Target: serine/threonine-protein kinase pim-2-like, from Scleractinia: MTPFPGAKIYSAPEALTGNQTVKVDVYSFGVLLCEICIGKLPDPERRTQQVFMVTNRVIRALIRGCLHPDPTARPSMADIIRELEKGV

Starting binder, an antibody Fv with a heavy and a light chain: VH: EVQLVESGGGLVQPGGSLRLSCAASGYTYDYFIINWVRQAPGKGLEWVGRINSGTSVTQYSGKFKGRFTISADTSKNTAYLQMNSLRAEDTAVYYCAREVMTPDYDIMVWGQGTLVTVSS VL: DIQMTQSPSSLSASVGDRVTITCRSSQSISYLFGYYPLEWYQQKPGKAPKLLIYKASSLQSGVPSRFSGSGSGTDFTLTISSLQPEDFATYYCFQYYSDTWTFGQGTKVEIK

This is the structural model for those sequences.
């Protein structure tokens, strides 16, 4: 059991089975960004619906990329930072 | 499969008002994002605005702010475009377009359009 | 608002010709995860617009492979490699990079 119940609602699926990579952090960033955009606590059982509440199509696409089920398909944090530095 | 039906178009005099409806059917999420796009006869496509029914956030092209209001009734799966103080240049086909998530890319699904004619 | 300027406004071409339509944005459109927030639509008289190209260069399902998109930054291109009679239509570029979306003014393609 994690020390904090709230941590699970941000966790990538593979982290819950012990398959950890640096891409776990990218998933958690996507969940957090979605929360910021819609003003609602993350709900793992309604992930798709919450992402769809993000009105900005470009930001929604970023979030969808971060939440990709396949960790290798997710962007790197370096790519995300580079894109954000362009003033998006 | 999502299908959209616009309604409420017709002939209206300058200075008048009209409310267009965009009703969705088929599989849908609890919330929807609807865009309104218009096209004057022989002219190009012009984005009017959108609403997110889940957050109630609206956004408008600067051209239409103040005369047009977009609203939604989530329980009816319907979005509305309220048009006031109509002018001849508002004559156009009005389309609604619903954003739909697919596994690869969010697309817009378009209705067939409804004609609004503003004429004496 | 981001202005989208298409060139040419209209053109006439023969079946089999290569057709190129350009779209220029008034400011740079960012590249994100292998795509730009730019789309190309085809519209035939009396019909709603039909998506051809998404993310500047990706072909929508069911669209013939003679259609392709390219470009980056401020300059984007739609190419029809071998024009067919059913390609008579008006073509629009579309940006959703900003919260206020804009279409290009359109390019009417006529078949000789």
């Amino acid at each position: 059991m994690t020390p904090f119940p709230g941590a699970k609602i941000y966790s990538a699926p593979e982290a819950l089975t012990g398959n950890q990579t640096v891409k776990v952090d990218v998933y958690s960033f996507g969940v957090l960004l979605c929360e910021i955009c819609i003003g609602k606590l993350p709900d793992p059982e309604r992930r798709t619906q919450q992402v769809f509440m993000v009105t900005n199509r470009v930001i929604r696409a970023l979030i969808r990329g971060c939440l990709h089920p396949d960790p290798t398909a997710r962007p790197s944090m370096a790519d995300i930072i580079r894109e954000l530095e362009k003033g998006v | 499969e999502v299908q959209l039906v616009e309604s409420g178009g017709g002939l209206v005099q300058p200075g008048g008002s009209l409310r267009l409806s965009c009703a969705a059917s088929g599989y849908t999420y609890d919330y929807f994002i609807i865009n309104w796009v218009r096209q004057a006869p022989g002219k190009g496509l012009e984005w009017v605005g959108r609403i997110n029914s889940g957050t109630s956030v609206t956004q408008y092209s600067g051209k239409f702010k103040g005369r047009f209001t977009i609203s939604a009734d989530t329980s009816k799966n319907t979005a509305y475009l309220q048009m006031n103080s109509l002018r001849a240049e508002d004559t156009a086909v009005y389309y609604c377009a619903r954003e739909v998530m697919t596994p690869d890319y969010d697309i817009m699904v378009w209705g067939q359009g409804t004609l609004v004619t503003v004429s004496s | 608002d981001i202005q989208m300027t298409q060139s040419p406004s209209s053109l006439s071409a023969s079946v089999g010709d290569r057709v190129t339509i350009t779209c220029r944005s008034s400011q740079s459109i960012s590249y994100l995860f292998g795509y730009y927030p730019l789309e190309w639509y085809q519209q035939k008289p009396g019909k709603a617009p039909k998506l051809l190209i998404y993310k500047a260069s990706s072909l929508q399902s069911g669209v013939p492979s003679r259609f392709s998109g390219s470009g980056s930054g401020t300059d984007f291109t739609l190419t029809i490699s071998s024009l067919q009679p059913e390609d008579f239509a008006t073509y629009y570029c579309f940006q959703y990079y900003s919260d206020t979306w804009t279409f290009g003014q359109g390019t009417k393609v006529e078949i000789k």

Structures and outcomes alike were computed: each binding effect was inferred from a predicted model of the complex and its interface score, and nothing was measured. Residues are numbered sequentially along each chain as shown. Each step was compared with the template, the best design up to that point.

### Step 1: heavy N52T

The swap replaced heavy Asn52, in CDR-H2. In the template its side chain hydrogen-bonded to the backbone of target Met53 and to target Thr55, and it also packed against Thr55. Introduced into this binder, N52T was a predicted setback for binding, and the template stayed as it was. The new Thr52 kept the hydrogen bond to Thr55 and packed on Met53, but the bond to the Met53 backbone was gone. Threonine has no side-chain amide, so it probably had less capacity to hold both polar contacts.

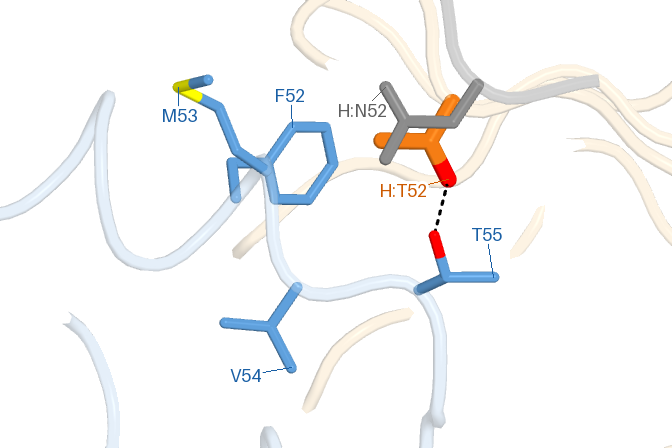
Heavy N52T beside target Phe52, Met53, Val54 and Thr55, with the old side chain in gray, the new one in orange and the target's residues in blue. Each close-up shows one of several predicted models, with close polar atoms joined by dashes; the description keeps to bonds found in a majority of the models.

### Step 2: light W101F

Light Trp101, in CDR-L3, lay against target Arg57. The swap exchanged one aromatic ring for a smaller one. Relative to the template, predicted binding was essentially unchanged, and the swap was not carried forward. Phe101 still packed on Arg57. Elsewhere, heavy Ile33 gained packing on Phe52, while heavy Arg50 gained a hydrogen bond to the Thr55 backbone but came close to the like-charged Arg60. An aromatic face against the arginine was probably what mattered here, more than the size of the ring.

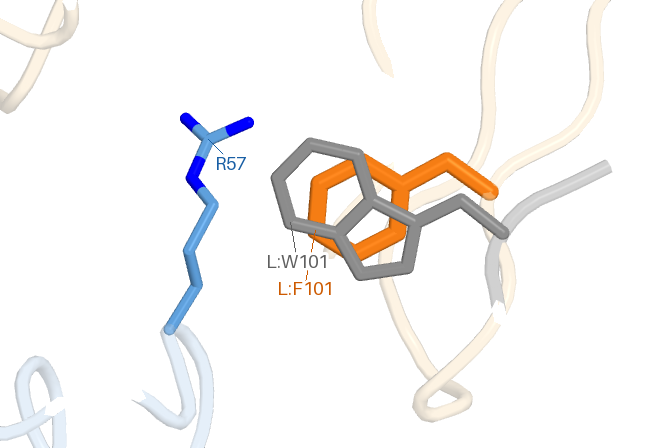
Light W101F beside target Arg57.

### Step 3: heavy Y29E

Heavy Tyr29, in CDR-H1, packed on target Phe52, a helix residue. The swap put an acid in its place. Next to the template, the Y29E variant was predicted to bind equally well, and the template was kept. Glu29 made no steady contact with the target, and heavy Tyr31 lost its packing on Gln49. The original tyrosine contact was probably peripheral, since losing it cost nothing detectable.

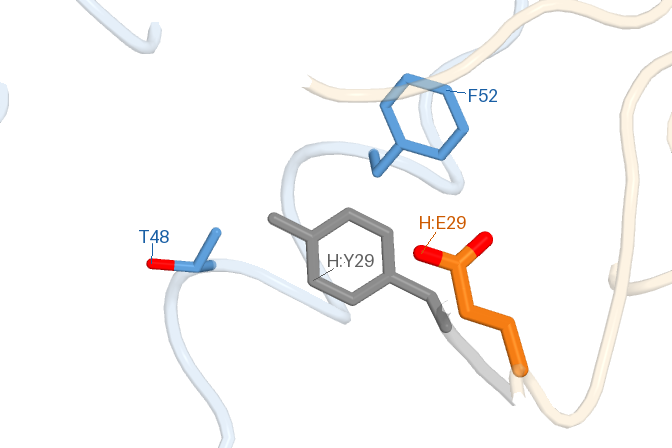
Heavy Y29E beside target Thr48 and Phe52.

### Step 4: heavy T55Y

Heavy Thr55, in CDR-H2, made only slight contact with target Met53 and Thr55. The swap introduced a much larger aromatic side chain. Introduced into this binder, T55Y was a neutral change by prediction, and it was not retained. Tyr55 packed on target Ile38 and hydrogen-bonded to its backbone, and light Phe33 gained packing on Asp79, but heavy Tyr31 lost its contact with Gln49. The new contacts may have been offset by losses such as this one.

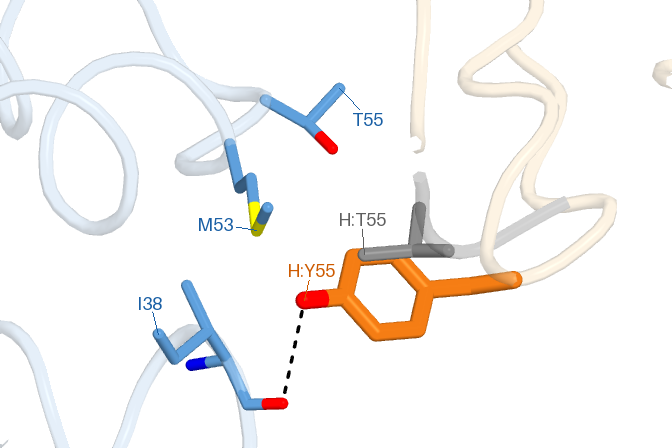
Heavy T55Y beside target Ile38, Met53 and Thr55.

### Step 5: heavy G54Y

Heavy Gly54 sat next to Thr55 in CDR-H2 and, with no side chain, only brushed target Met53. The swap placed a tyrosine there. Relative to the template, predicted binding improved, and G54Y was carried forward. Tyr54 packed on Ile38, Lys40 and Met53 and hydrogen-bonded to Gln50. Heavy Ile33, Arg50 and Thr55 also gained packing, whereas heavy Tyr31 lost its contacts with Gln49 and Met53, and heavy Asn52 lost its packing on Thr55. The likely reason is that tyrosine combines a broad aromatic surface with a polar hydroxyl, which suits a patch of mixed character.

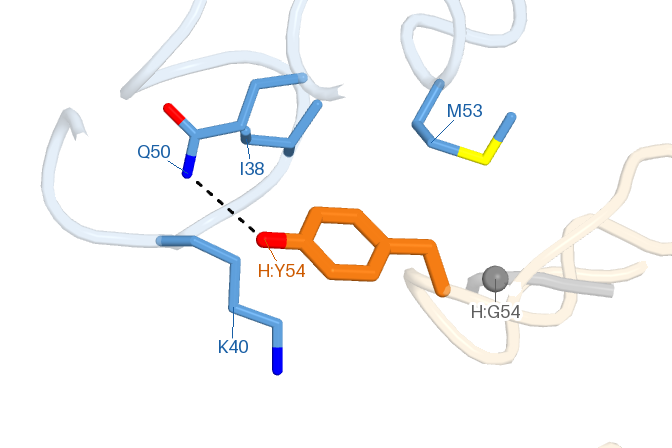
Heavy G54Y beside target Ile38, Lys40, Gln50 and Met53.

### Step 6: light E39W

Light Glu39, in CDR-L1, formed a salt bridge with target Arg57. The swap replaced this acid with a large, uncharged aromatic. Next to the template, the E39W variant was predicted to bind far worse, and it was dropped. Trp39 found no steady contact. Heavy Glu99 picked up a salt bridge with Arg57 but lost its packing on Phe52, and the backbone hydrogen bonds from heavy Thr102 and Pro103 to Arg64 disappeared. Light Tyr31 and Tyr97 gained some packing. Tryptophan cannot replace the negative charge that faced the arginine, which probably explains much of the loss.

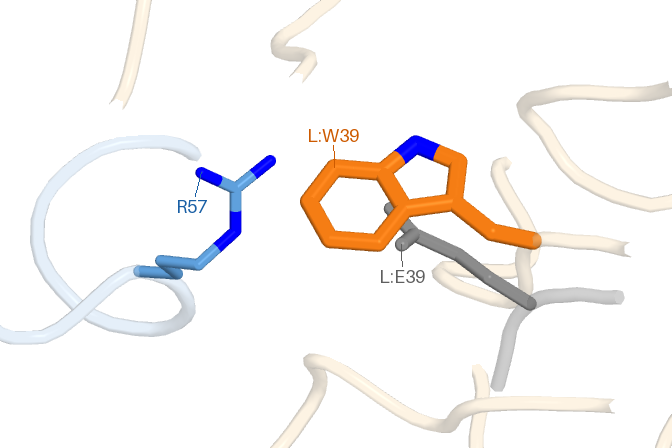
Light E39W beside target Arg57.

### Step 7: heavy Y29G / light Y31I

Two swaps were made together. Heavy Tyr29 now packed on target Gln49, and light Tyr31, in CDR-L1, made a backbone hydrogen bond to Lys86. Introduced into this binder, the pair was a predicted setback, and neither swap was kept. Gly29 had no steady contact, and Ile31 only grazed Glu83 and Lys86. Heavy Tyr54 lost its packing on Ile38, and heavy Ile33 and Arg50 lost contacts as well, though some new packing appeared elsewhere. Both swaps removed an aromatic side chain with a polar group, but the pair does not show which one mattered.

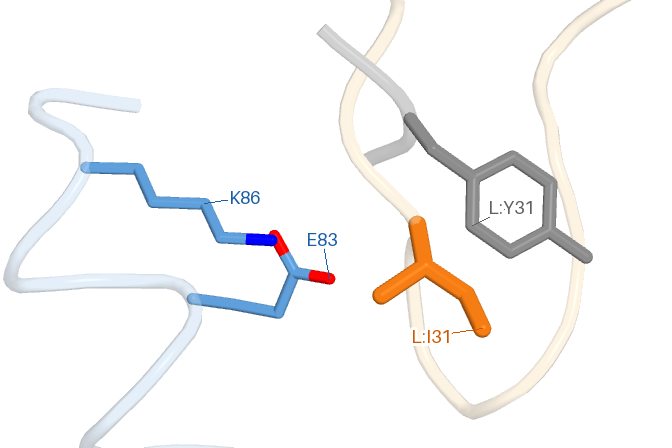
Light Y31I beside target Glu83 and Lys86.

### Step 8: heavy E99D / light E39D

Both swaps shortened an acid by one carbon. Heavy Glu99, in CDR-H3, packed on target Phe52 and Arg57 and formed a salt bridge with Arg60, while light Glu39 was paired with Arg57. Relative to the template, predicted binding held steady, and the template was unchanged. Heavy Asp99 formed salt bridges with both Arg57 and Arg60, while light Asp39 hardly reached Arg57. Heavy Tyr105 lost its hydrogen bond to Arg57. Keeping negative charge at both positions probably limited the cost, although the two effects cannot be separated.

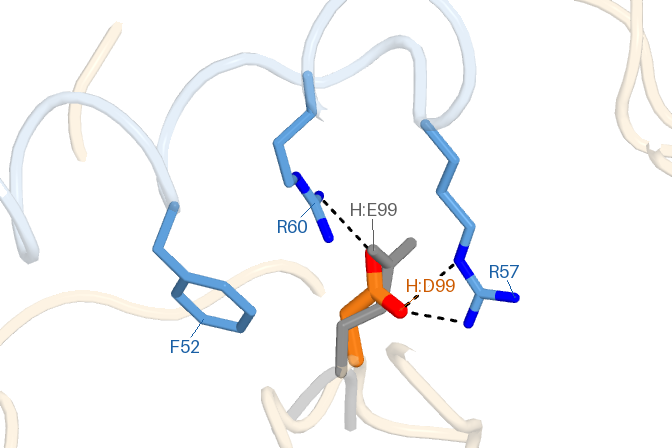
Heavy E99D beside target Phe52, Arg57 and Arg60.

### Step 9: light D99N

Light Asp99, in CDR-L3, hydrogen-bonded to target Asn56, a loop residue. The swap exchanged the acid for its neutral amide counterpart. Next to the template, the D99N variant was predicted to bind better, and it was carried forward alongside G54Y. Asn99 kept the hydrogen bond and also packed on Asn56, even though the backbone hydrogen bonds from heavy Thr102 and Pro103 to Arg64 were lost. An uncharged amide is probably a better match for a neutral asparagine than a full negative charge.

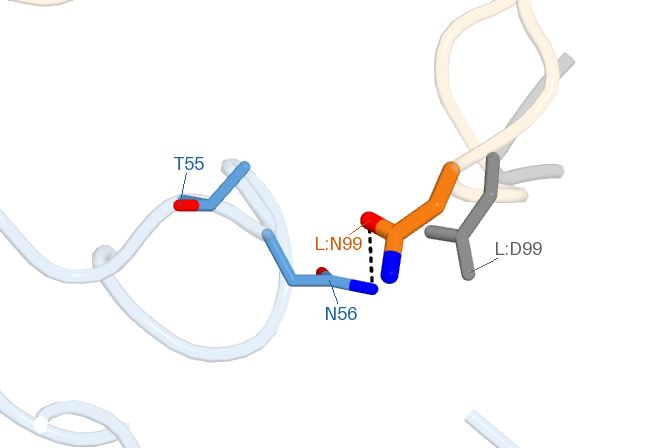
Light D99N beside target Thr55 and Asn56.

### Step 10: heavy Y54G

This swap returned heavy position 54 to glycine. Tyr54 packed on target Ile38, Lys40, Gln50 and Met53 and hydrogen-bonded to Gln50. Introduced into this binder, Y54G was a predicted setback, and Tyr54 stayed. Gly54 only touched Met53 lightly, and heavy Ile33, Thr55 and Glu99 each lost a packing contact. The backbone hydrogen bonds to Arg64 from heavy Thr102 and Pro103 returned without making up the difference. The lost aromatic surface is the likely cause.

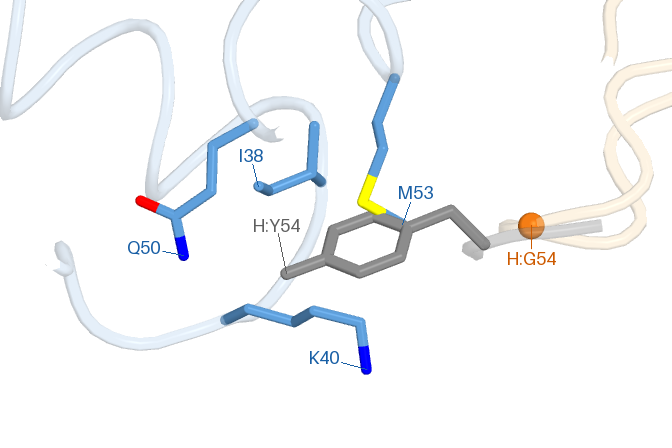
Heavy Y54G beside target Ile38, Lys40, Gln50 and Met53.

### Step 11: heavy D106E

Heavy Asp106, in CDR-H3, packed on target Phe52, made a backbone hydrogen bond to Arg57 and formed salt bridges with Arg60 and Arg64. The swap lengthened the side chain but kept its charge. Relative to the template, predicted binding deteriorated, and Asp106 was retained. Glu106 preserved all of those contacts and added packing on Arg60; the only listed loss was light Leu32's packing on Val58. The contacts do not account for the result, though the longer acid may simply fit less well.

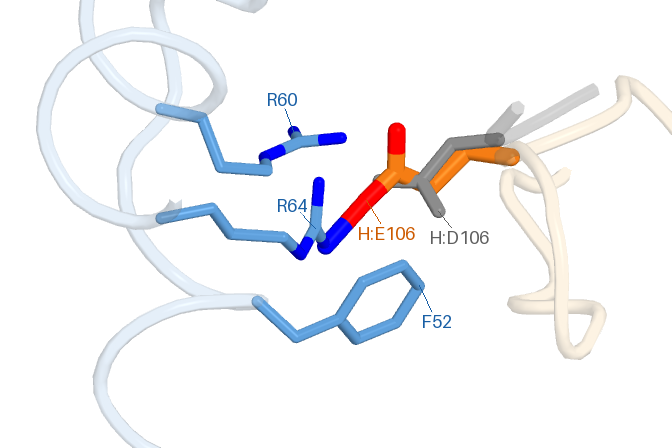
Heavy D106E beside target Phe52, Arg60 and Arg64.

### Step 12: heavy Y54D

Heavy Tyr54, with its packing on target Ile38, Lys40, Gln50 and Met53, was replaced by a small acid. Next to the template, the Y54D variant was predicted to bind far worse, and it was rejected. Asp54 formed a salt bridge with Lys40 but lost the tyrosine's packing and its hydrogen bond to Gln50. Heavy Thr55 also lost its packing on Ile38. One charge pair probably could not replace broad aromatic contact on a partly hydrophobic patch.

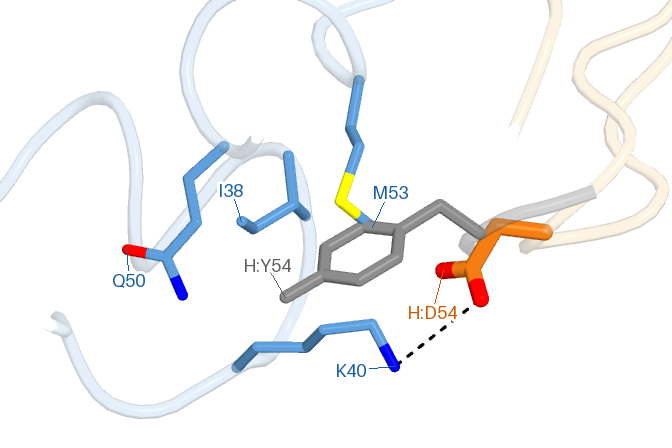
Heavy Y54D beside target Ile38, Lys40, Gln50 and Met53.

### Step 13: heavy Y31D / light F33R

Two swaps were again combined. Heavy Tyr31, in CDR-H1, packed on target Met53, and light Phe33, in CDR-L1, packed on Leu62 and Glu83. Introduced into this binder, the pair was a predicted improvement, and both swaps joined the template. Neither new side chain explains this directly: Asp31 barely met Met53, and Arg33 had no steady contact. Instead, light Tyr31 gained packing on Val58 and Glu83, and light Leu32 gained a backbone hydrogen bond to Glu83. The credit cannot be divided between the two swaps.

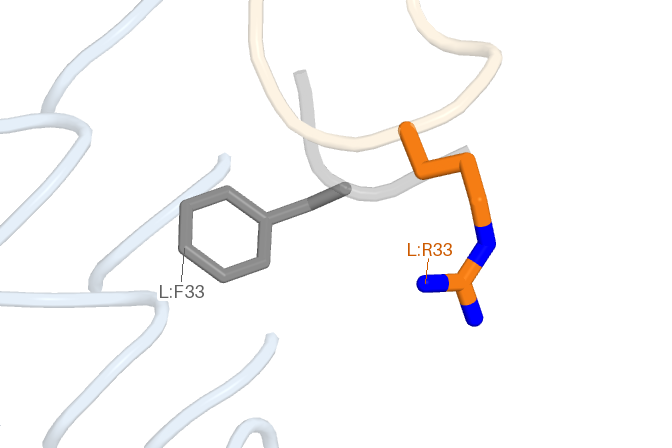
Light F33R, with the old binder laid onto the new pose and no target residue close enough to be drawn.

### Step 14: light L32K

Light Leu32, in CDR-L1, packed on target Glu83 and made a backbone hydrogen bond to it. The swap replaced a hydrophobic side chain with a positively charged one. Relative to the template, predicted binding deteriorated sharply, and Leu32 was kept. The binder settled in a shifted position, Lys32 had no steady contact, and the hydrogen bonds from heavy Tyr54 to Gln50 and from light Asn99 to Asn56 were lost. The change from greasy to charged probably disfavored the original placement, despite the acid nearby.

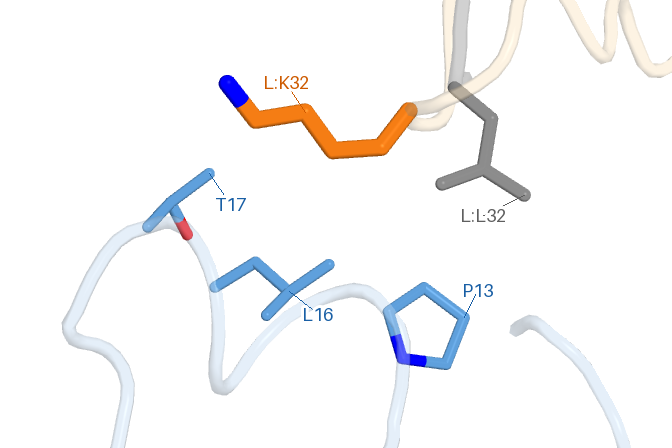
Light L32K, with the old binder laid onto the new pose, beside target Pro13, Leu16 and Thr17.

### Step 15: heavy Y29N

By this point heavy Tyr29 had no steady contact with the target. The swap made it a smaller, polar residue. Next to the template, the Y29N variant was predicted to bind equally well, and the template stood. Asn29 was equally free of contact, and light Leu32 gained packing on Asp79. A side chain that does not touch the target probably has little direct influence.

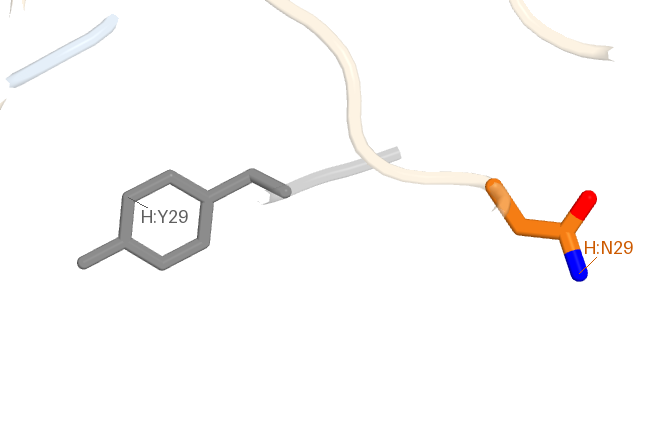
Heavy Y29N, with the old binder laid onto the new pose and no target residue close enough to be drawn.

### Step 16: heavy F32N

Heavy Phe32, in CDR-H1, made only marginal contact with target Met53. The swap replaced its ring with a small polar side chain. Introduced into this binder, F32N was a large predicted setback, and Phe32 was kept. Asn32 merely skimmed Phe52. The main losses were in its neighbors: heavy Tyr54 no longer packed on Ile38 or Lys40, and heavy Ile33 left Met53. Phe32 may therefore support the surrounding loops through its hydrophobic bulk.

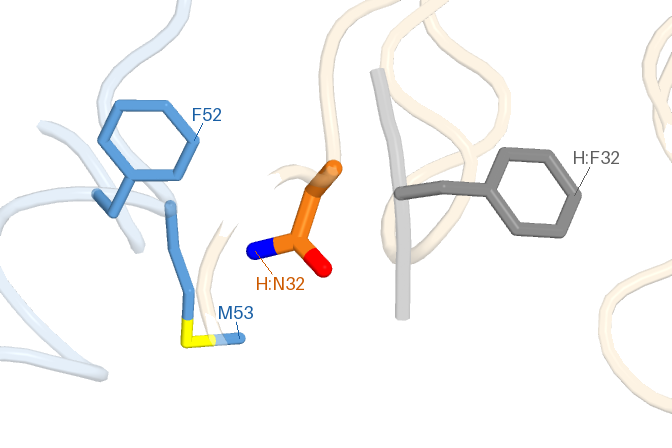
Heavy F32N beside target Phe52 and Met53.

### Step 17: heavy Y29T / light E39Y

Heavy Tyr29 was still without steady contact, while light Glu39 held its salt bridge with target Arg57. Both were swapped at once. Relative to the template, predicted binding deteriorated sharply, and neither swap was adopted. Neither Thr29 nor Tyr39 made a steady contact. Heavy Tyr105 lost its hydrogen bond to Arg57, and heavy Asp106 lost its backbone hydrogen bond to Arg57 and its packing on Phe52. The missing negative charge at light 39 is the likelier cause, though the pair alone does not prove it.

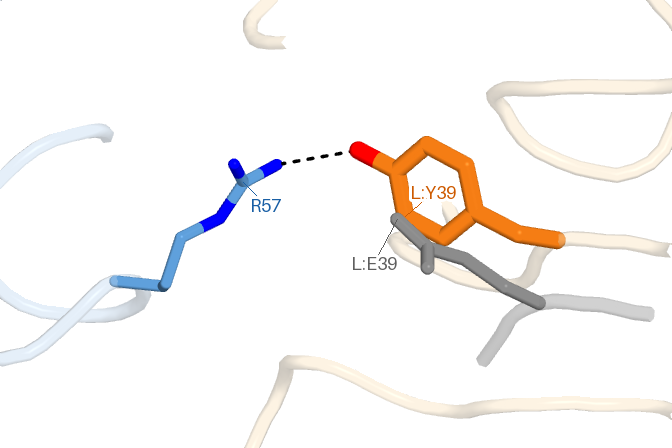
Light E39Y beside target Arg57.

### Step 18: heavy Y29H

Heavy Tyr29, still clear of the target, was replaced by histidine. Next to the template, the Y29H variant was predicted to bind equally well, and the template was left unchanged. His29 made no steady contact either, while light Leu32 gained packing on Pro75 and Asp79. As with asparagine, the position probably lies too far from the target for its chemistry to matter much.

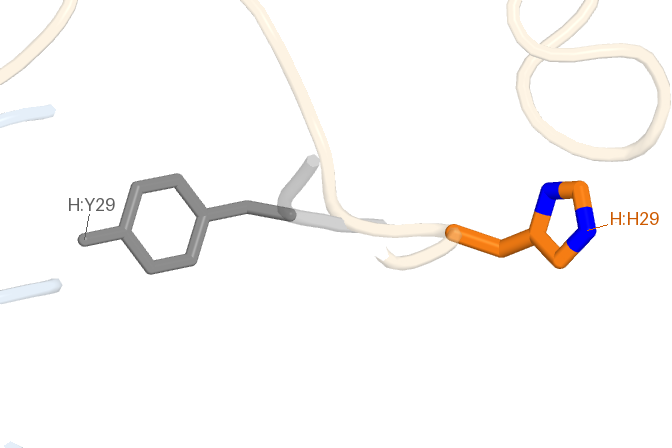
Heavy Y29H, with the old binder laid onto the new pose and no target residue close enough to be drawn.

### Final design and what the target favors

The best design carried heavy G54Y and Y31D with light D99N and F33R. It was predicted to bind far better than the starting binder, through a confidently modelled interface.

Final binder: VH: EVQLVESGGGLVQPGGSLRLSCAASGYTYDDFIINWVRQAPGKGLEWVGRINSYTSVTQYSGKFKGRFTISADTSKNTAYLQMNSLRAEDTAVYYCAREVMTPDYDIMVWGQGTLVTVSS VL: DIQMTQSPSSLSASVGDRVTITCRSSQSISYLRGYYPLEWYQQKPGKAPKLLIYKASSLQSGVPSRFSGSGSGTDFTLTISSLQPEDFATYYCFQYYSNTWTFGQGTKVEIK

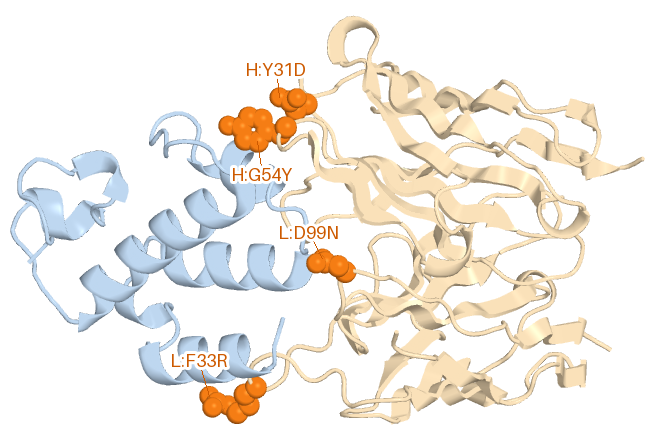
The whole final complex, with the target in pale blue, the binder in pale orange and the side chains that differ from the start shown as orange spheres.

The predictions favor a binder that meets this target in three ways. First, the target's Ile38, Lys40, Gln50 and Met53 call for a large aromatic with a polar group at heavy 54. Tyrosine helped there, glycine lost the gain, and aspartate did worse still despite reaching Lys40. Nearby, heavy Asn52 is best kept for its paired hydrogen bonds, and heavy Phe32 for its bulk, even though it hardly touches the target.

Second, the target's Arg57, Arg60 and Arg64 call for acids. Heavy Asp106 appears sensitive to length, since glutamate was predicted to be worse. Light 39 should stay acidic: tryptophan alone was strongly unfavorable, and tyrosine was too, though alongside another swap. Shortening heavy Glu99 and light Glu39 together was tolerated. At light 101, either tryptophan or phenylalanine can cover Arg57.

Third, the light chain needs a neutral amide at position 99 to meet Asn56, and a hydrophobic residue at position 32 near Glu83, where lysine should be avoided. Light Tyr31 is probably worth keeping, but its only replacement was tested in a pair. The benefit of heavy Asp31 with light Arg33 is likewise known only for the two together. Heavy 29 tolerated glutamate, asparagine and histidine, so it offers freedom for other design needs but little expected gain in binding.